# Nanobody replacements against a Luteolibacter winged helix-turn-helix regulator

The target was a winged helix-turn-helix transcriptional regulator from Luteolibacter.

Target sequence: MSGTKTRLRAGLKEQGKALAGARKPLALGHPVRWALIREVAFHGPLPVKELAQRLGVDRPALSSHLPQLLECGIVAVFPDPGGDARRRCIGLSESATCHQNGHGLEVDFGELVVRFGEKGE

Starting nanobody, numbered sequentially along the chain: DVQLVESGGGLVQPGGSLRLSCAASGRSFSFLDFGWFRQAPGKEREFVVAITSGGRTLDAVSLEGRFTISRDNAKNTVYLQINSLRPEDTAVYYCASSFVLDLDELLDLRGYDYWGQGTLVTVSS

The two are predicted to dock like this:
């Protein structure tokens, strides 16, 4: 009975905490999503059109990947870091922490840590 | 992908009201921004109203507040309420959507990635 309340979204039931914790690794499992996360980790929040330009992909193709990243909380929507109230950007979730070291940039999403080496990796 | 289907168009009398619906299918409705555009015969498609994923709305000043957008995330549906209809409101009305637009981009048809087929509204005299 109580398990059905944890299974209210999209008709697909999550199989408990272990499977729910796998959503972030699965969201990283696409080249476009990986490249997006790397770009905002190195450069901070960016508008979708600018991300598409930087990654060399069509805007619709980039936009089709945003739901998975937003739903699992890897990225979030932010106001413009420069203070322009009209702009909205995609950046790493506030719960993620970044650490730059001699091996590259490490991003801690909680249940996983990703290390981006030199650009292009 | 996001698919959009408009409905609710038809023939109405001047001074009347009409509510258009835009049913969205596909991914993550709650993160989408939506806009309504219209195209009268022989004219370019023009901005009517928009709503962000966060519920903030914008409307075309020239339409004098007669057009109201709303969203129902539980039903994956966006609505356009048109009040005080006039003959010049005769047009095909299009629902459009994209993930995360700047507020300036909400006014620009080129900022939207997904479009419906449109629904015709005819206001007779």
């Amino acid at each position: 009975m109580s398990g059905t309340k944890t299974r209210l979204r999209a008709g697909l039931k999550e199989q408990g905490k272990a499977l729910a914790g796998a959503r972030k690794p699965l969201a990283l499992g696409h080249p476009v999503r990986w490249a997006l996360i790397r770009e905002v980790a190195f450069h901070g929040p960016l508008p979708v059109k600018e991300l598409a330009q930087r990654l060399g992909v069509d805007r619709p193709a980039l936009s089709s990947h945003l739901p998975q990243l937003l739903e699992c909380g890897i990225v979030a929507v932010f106001p413009d870091p420069g203070g322009d109230a009209r702009r909205r950007c995609i950046g790493l979730s506030e719960s993620a922490t970044c650490h730059q070291n001699g091996h590259g940039l490490e991003v801690d999403f909680g249940e996983l840590v990703v290390r981006f080496g030199e650009k292009g990796e | 992908d996001v698919q959009l289907v408009e409905s609710g168009g038809g023939l109405v009398q001047p001074g009347g009201s009409l509510r258009l619906s835009c049913a969205a299918s596909g991914r993550s409705f709650s993160f989408l921004d939506f806009g309504w555009f219209r195209q009268a015969p022989g004219k370019e498609r023009e901005f009517v109203v928009a709503i962000t994923s966060g519920g903030r709305t914008l409307d075309a000043v020239s339409l004098e507040g007669r057009f109201t957008i709303s969203r129902d995330n539980a039903k994956n549906t966006v609505y356009l309420q048109i009040n005080s209809l006039r003959p010049e409101d005769t047009a095909v009305y299009y629902c459009a959507s994209s993930f995360v637009l700047d507020l300036d981009e909400l006014l620009d048809l080129r900022g939207y990635d997904y479009w419906g087929q449109g629904t015709l509204v005819t206001v007779s005299s």

All structures and binding changes here were predicted by computation, not observed experimentally.

## Round 1

F31->E + S98->H replaced a CDR1 ring lying against target L70 and E71, and a CDR3 serine grazing target R59 and S63. Relative to the running best, the pair was predicted to harm binding. No reliable pose emerged, though a carboxylate beside target E71 could be repulsive.

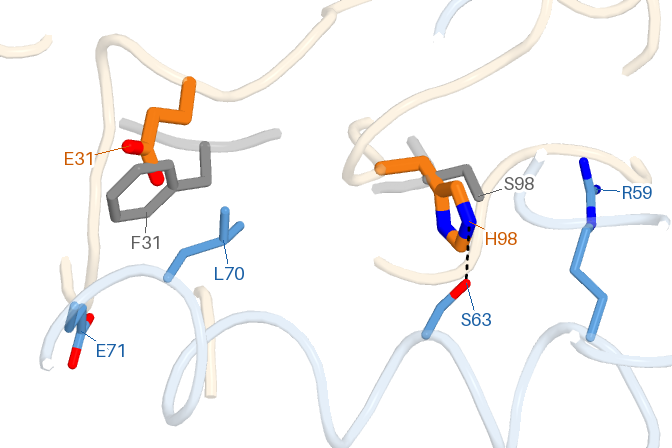
F31->E + S98->H near target R59, S63, L70 and E71, with old side chains gray, new ones orange and target residues blue. Each close-up shows one of several predicted models, with close polar atoms joined by dashes; the discussion ignores those that don't recur across predictions.

## Round 2

G54->D changed a CDR2 glycine that had no steady target contact. Modelled affinity was essentially unchanged, and the replacement was set aside. The aspartate found no lasting partner either, while binder R56 came near the like-charged target R88.

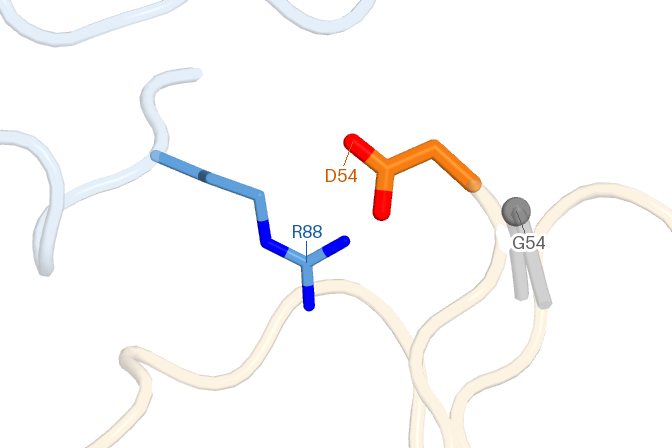
G54->D with target R88.

## Round 3

D104->Y + Y114->V altered two CDR3 residues: one salt-bridged to target R86, the other brushing target S63 and S64. The predictions put this variant behind the running best. Its placement was uncertain, but tyrosine could not have kept the salt bridge.

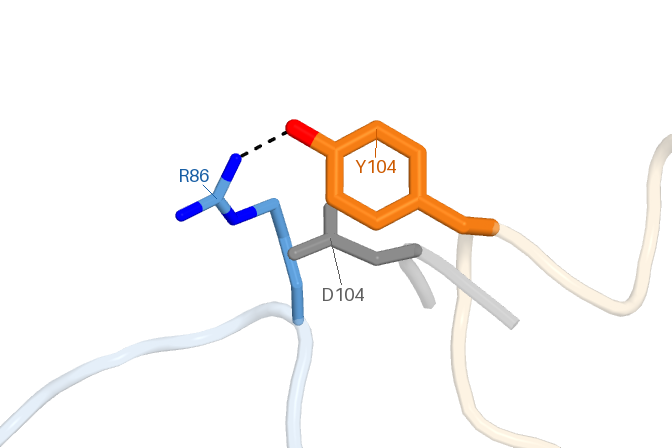
D104->Y with target R86.

## Round 4

S28->I + F99->P replaced a CDR1 serine touching target P67 and hydrogen-bonded to E71, and a CDR3 ring resting on target S63, L66 and P67. Predicted affinity declined, and the complex could not be modelled confidently. Losing the hydroxyl, losing the ring or constraining the loop with proline might each have contributed.

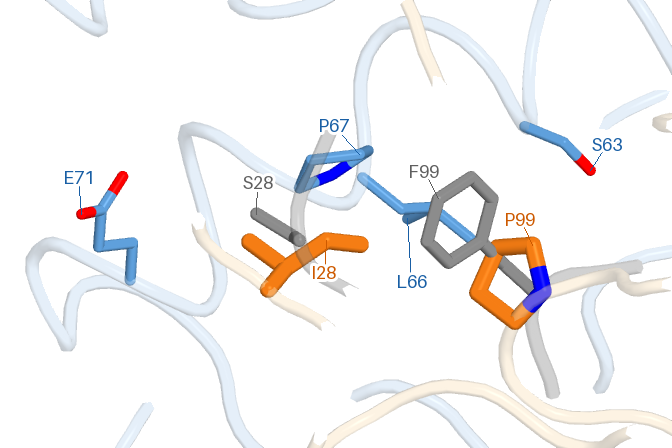
S28->I + F99->P with target S63, L66, P67 and E71.

## Round 5

D33->T + D104->H exchanged the CDR1 and CDR3 aspartates paired with target R88 and R86, respectively. The result was much poorer predicted binding, with no trustworthy pose. Removing two negative charges facing an arginine-rich loop was a plausible cause.

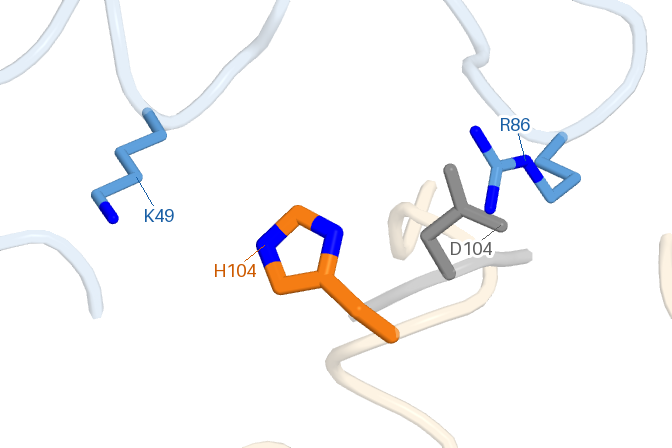
D104->H with target K49 and R86.

## Round 6

D102->Y + Y114->S replaced the CDR3 aspartate that salt-bridged target R87 and hydrogen-bonded to the R88 backbone, along with the peripheral tyrosine. The pair was predicted to be strongly detrimental. No dependable structure resulted; D102 had more contacts to lose, but its effect was not isolated.

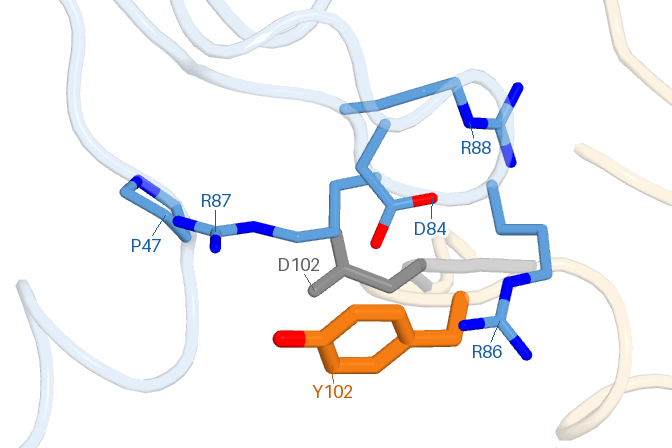
D102->Y with target R86, R87 and R88.

## Round 7

S28->D + Y114->D put acids in place of the serine bonded to target E71 and the tyrosine skimming target S63 and S64. The variant lost modelled affinity and had no well-defined pose. Repulsion between binder D28 and target E71 was possible, although every variant replacing Y114 had also fallen behind.

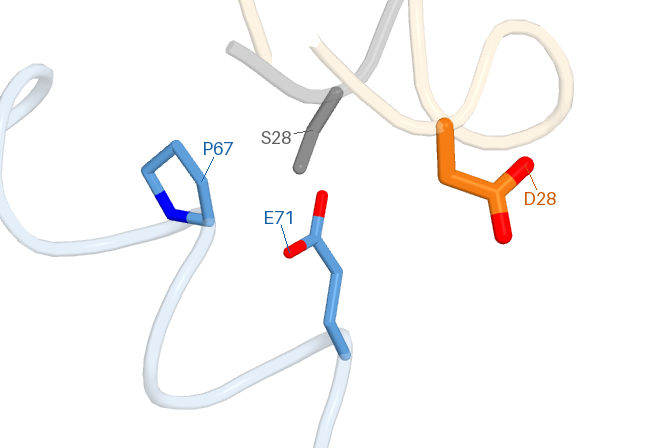
S28->D with target P67 and E71.

## Round 8

D33->Y + S98->G changed the aspartate paired with target R88 and the serine at the edge of target R59 and S63. This design came out behind the running best in the predictions. Its pose was unresolved, but as in round 5, a salt bridge to target R88 had been given up.

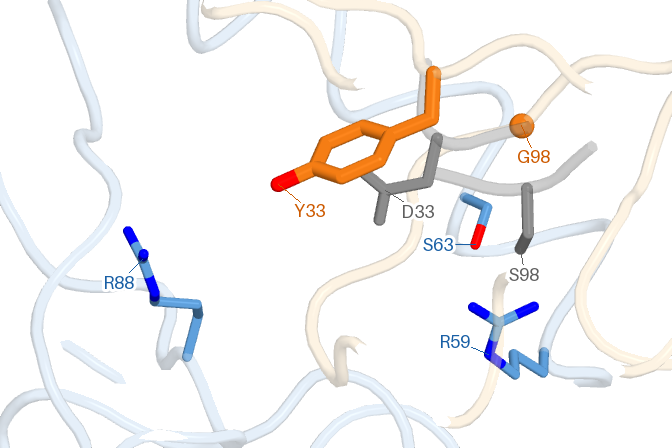
D33->Y + S98->G with target R59, S63 and R88.

## Round 9

S98->V + L103->Y replaced that same serine and a CDR3 leucine that lay against target R86, backbone hydrogen-bonded to backbone. Predicted affinity improved greatly, making this the running best.

Y103 kept the backbone bond and extended its packing to target R88, while V98 only grazed target R59. Binder V100 gained contact with target L66, and binder F99 and D113 lost theirs with target S63. An aromatic ring lying along arginine side chains offered a likely explanation, though valine could also have helped by shaping the loop.

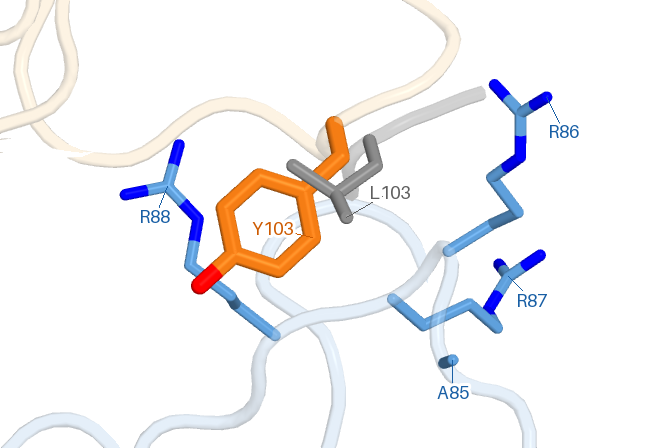
L103->Y among target A85, R86, R87 and R88.

## Round 10

F99->Y added a hydroxyl to a ring that now touched only target P67. Predicted binding improved, and the replacement was carried forward. Y99 covered both target L66 and P67, while binder V100 lost contact with target L66 and I90. The ring probably sat better on this helix; no new hydrogen bond accounted for the gain.

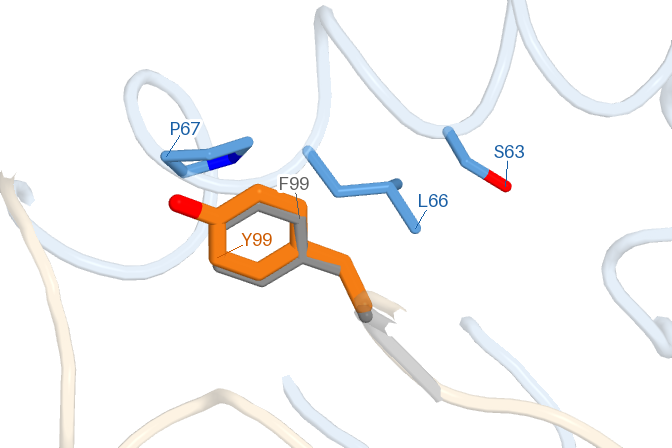
F99->Y with target S63, L66 and P67.

## Round 11

Y99->H + L101->Y changed the ring on target L66 and P67, and a CDR3 leucine that touched target R59 and bonded to R88 through its own backbone. The pair was predicted to be very damaging, and no convincing pose was found. Smaller, more polar histidine may have covered the nonpolar patch poorly, but Y101 could have shared the blame.

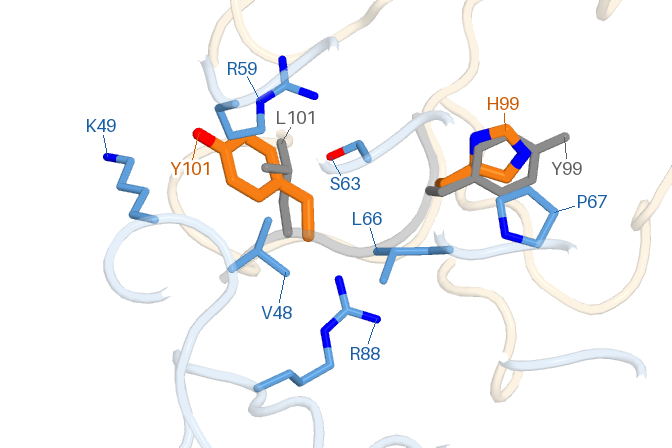
Y99->H + L101->Y with target V48, K49, R59, L66, P67 and R88.

## Round 12

S28->G + G54->D removed the serine side chain beside target P67 and E71 and revisited the CDR2 glycine, still without a steady partner. Modelled affinity rose, and both replacements entered the running best.

G28 hydrogen-bonded to target E71 through its backbone, binder R27 gained packing against target Q68, and D54 now salt-bridged target R88. Since G54->D alone had been neutral in the starting design, the gain might have come from glycine, from the aspartate in its new surroundings, or from both.

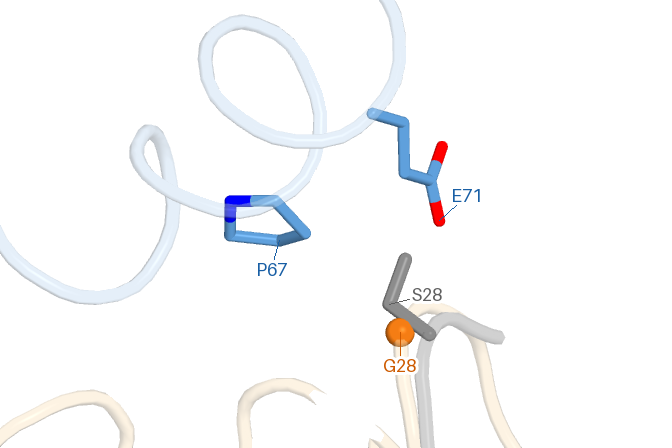
S28->G with target P67 and E71.

## Round 13

G28->N + Y103->E replaced the glycine bonded to target E71 and the tyrosine now spanning target R86, R87 and R88. The design fell far behind the running best in the predictions.

N28 touched target P67 and E71 but lacked the hydrogen bond. E103 held only target R86, keeping the backbone bond without forming a salt bridge. Binder S53 also lost its bond to target R88, and binder Y99 and V100 shed nonpolar contacts. Charge apparently could not substitute for the ring, though the asparagine may have cost something too.

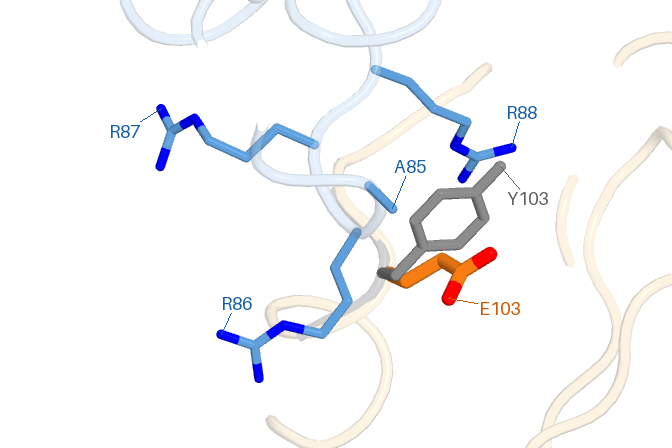
Y103->E among target A85, R86, R87 and R88.

## Round 14

V100->E + R110->W changed a CDR3 valine nestled among target V48, L66, V77, R88 and I90, and a CDR3 arginine just reaching target R59. Predicted affinity dropped sharply. E100 salt-bridged target R88 but kept only V77 of its nonpolar partners, while W110 remained marginal. Putting a charge into a largely hydrophobic pocket was the likelier problem.

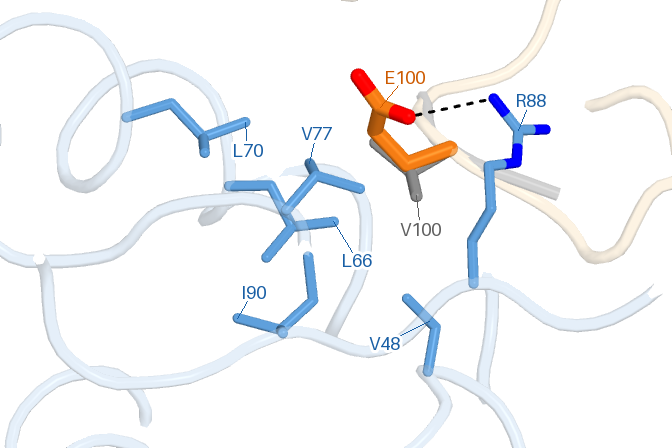
V100->E among target V48, L66, V77, R88 and I90.

## Round 15

R110->G removed the arginine side chain at the fringe of target R59. Predicted binding was unaffected, so the running best stood. G110 was equally peripheral; binder L101 gained contact with target R59 and binder V100 lost target V48. The arginine seemed dispensable, which further pointed to V100->E in round 14.

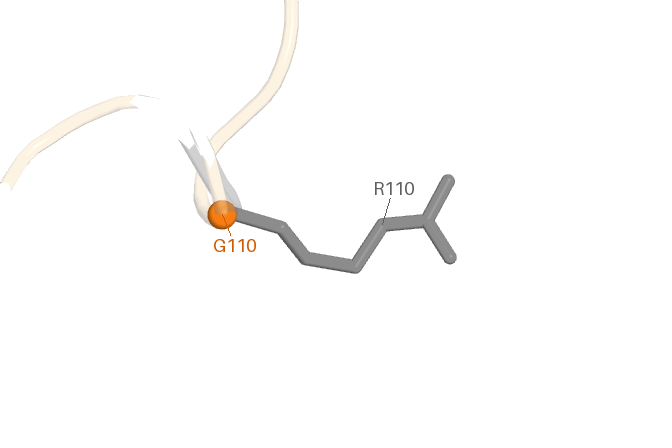
R110->G, with no target residue close enough to be drawn.

## Round 16

L101->W + R110->Y replaced the leucine whose backbone bonded to target R88 and the same fringe arginine. The pair was predicted to be neutral and was not kept.

W101 preserved the bond and reached target V48, K49 and R59, while Y110 made no steady contact. Binder V100 lost target V48 and binder G111 lost its backbone bond to target R59, perhaps cancelling the added packing. Bulk at position 101 was therefore unlikely to explain round 11 by itself.

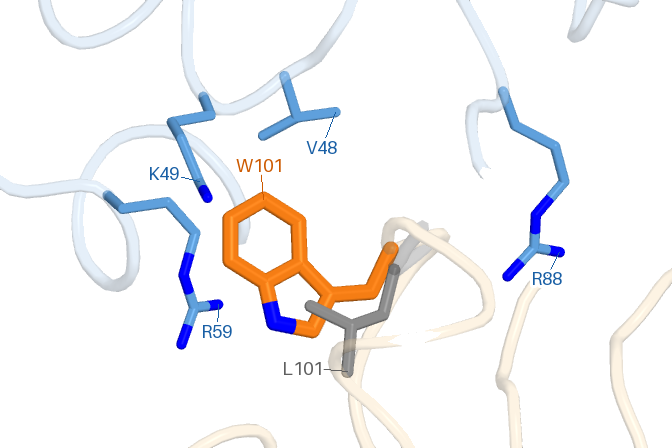
L101->W with target V48, K49, R59 and R88.

## What the target wants from a binder

The overall best was the round 12 design, carrying S28->G + G54->D + S98->V + F99->Y + L103->Y. It had a confidently modelled interface and was predicted to bind far better than the start.

Final sequence: DVQLVESGGGLVQPGGSLRLSCAASGRGFSFLDFGWFRQAPGKEREFVVAITSDGRTLDAVSLEGRFTISRDNAKNTVYLQINSLRPEDTAVYYCASVYVLDYDELLDLRGYDYWGQGTLVTVSS

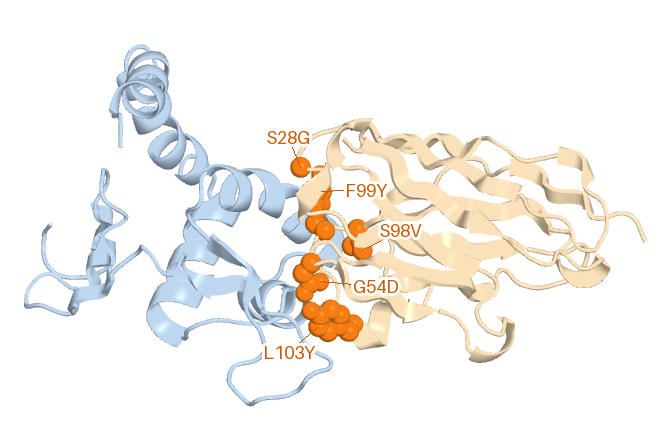
The final complex, with the target pale blue, the binder pale orange and side chains that differ from the start as orange spheres.

The predictions favored a CDR3 running along the target's R86–R88 loop, held by hydrogen bonds from binder positions 101 to 103, with tyrosine at 103 lying across the arginines. Beside it, they favored a compact hydrophobe at binder 100 for the pocket of target V48, L66, V77 and I90, and tyrosine over phenylalanine at binder 99 for target L66 and P67.

Acids lined the basic surface: binder D33 and D54 paired with target R88, binder E105 with target K49, and binder D113 with target R59, while binder D102 and D104 lay against the arginine loop. Around target E71, the favored arrangement was binder R27 for a salt bridge, G28 for a backbone bond and F31 for packing.

Mostly from paired replacements, the predictions argued against removing binder D33, D102, D104 or Y114, placing acids near target E71, or putting proline or histidine at binder 99. They also disfavored trading the packing at binder 100 or 103 for glutamate, even with arginines nearby. Extra bulk at binder 101 and changes at 110 brought no predicted gain.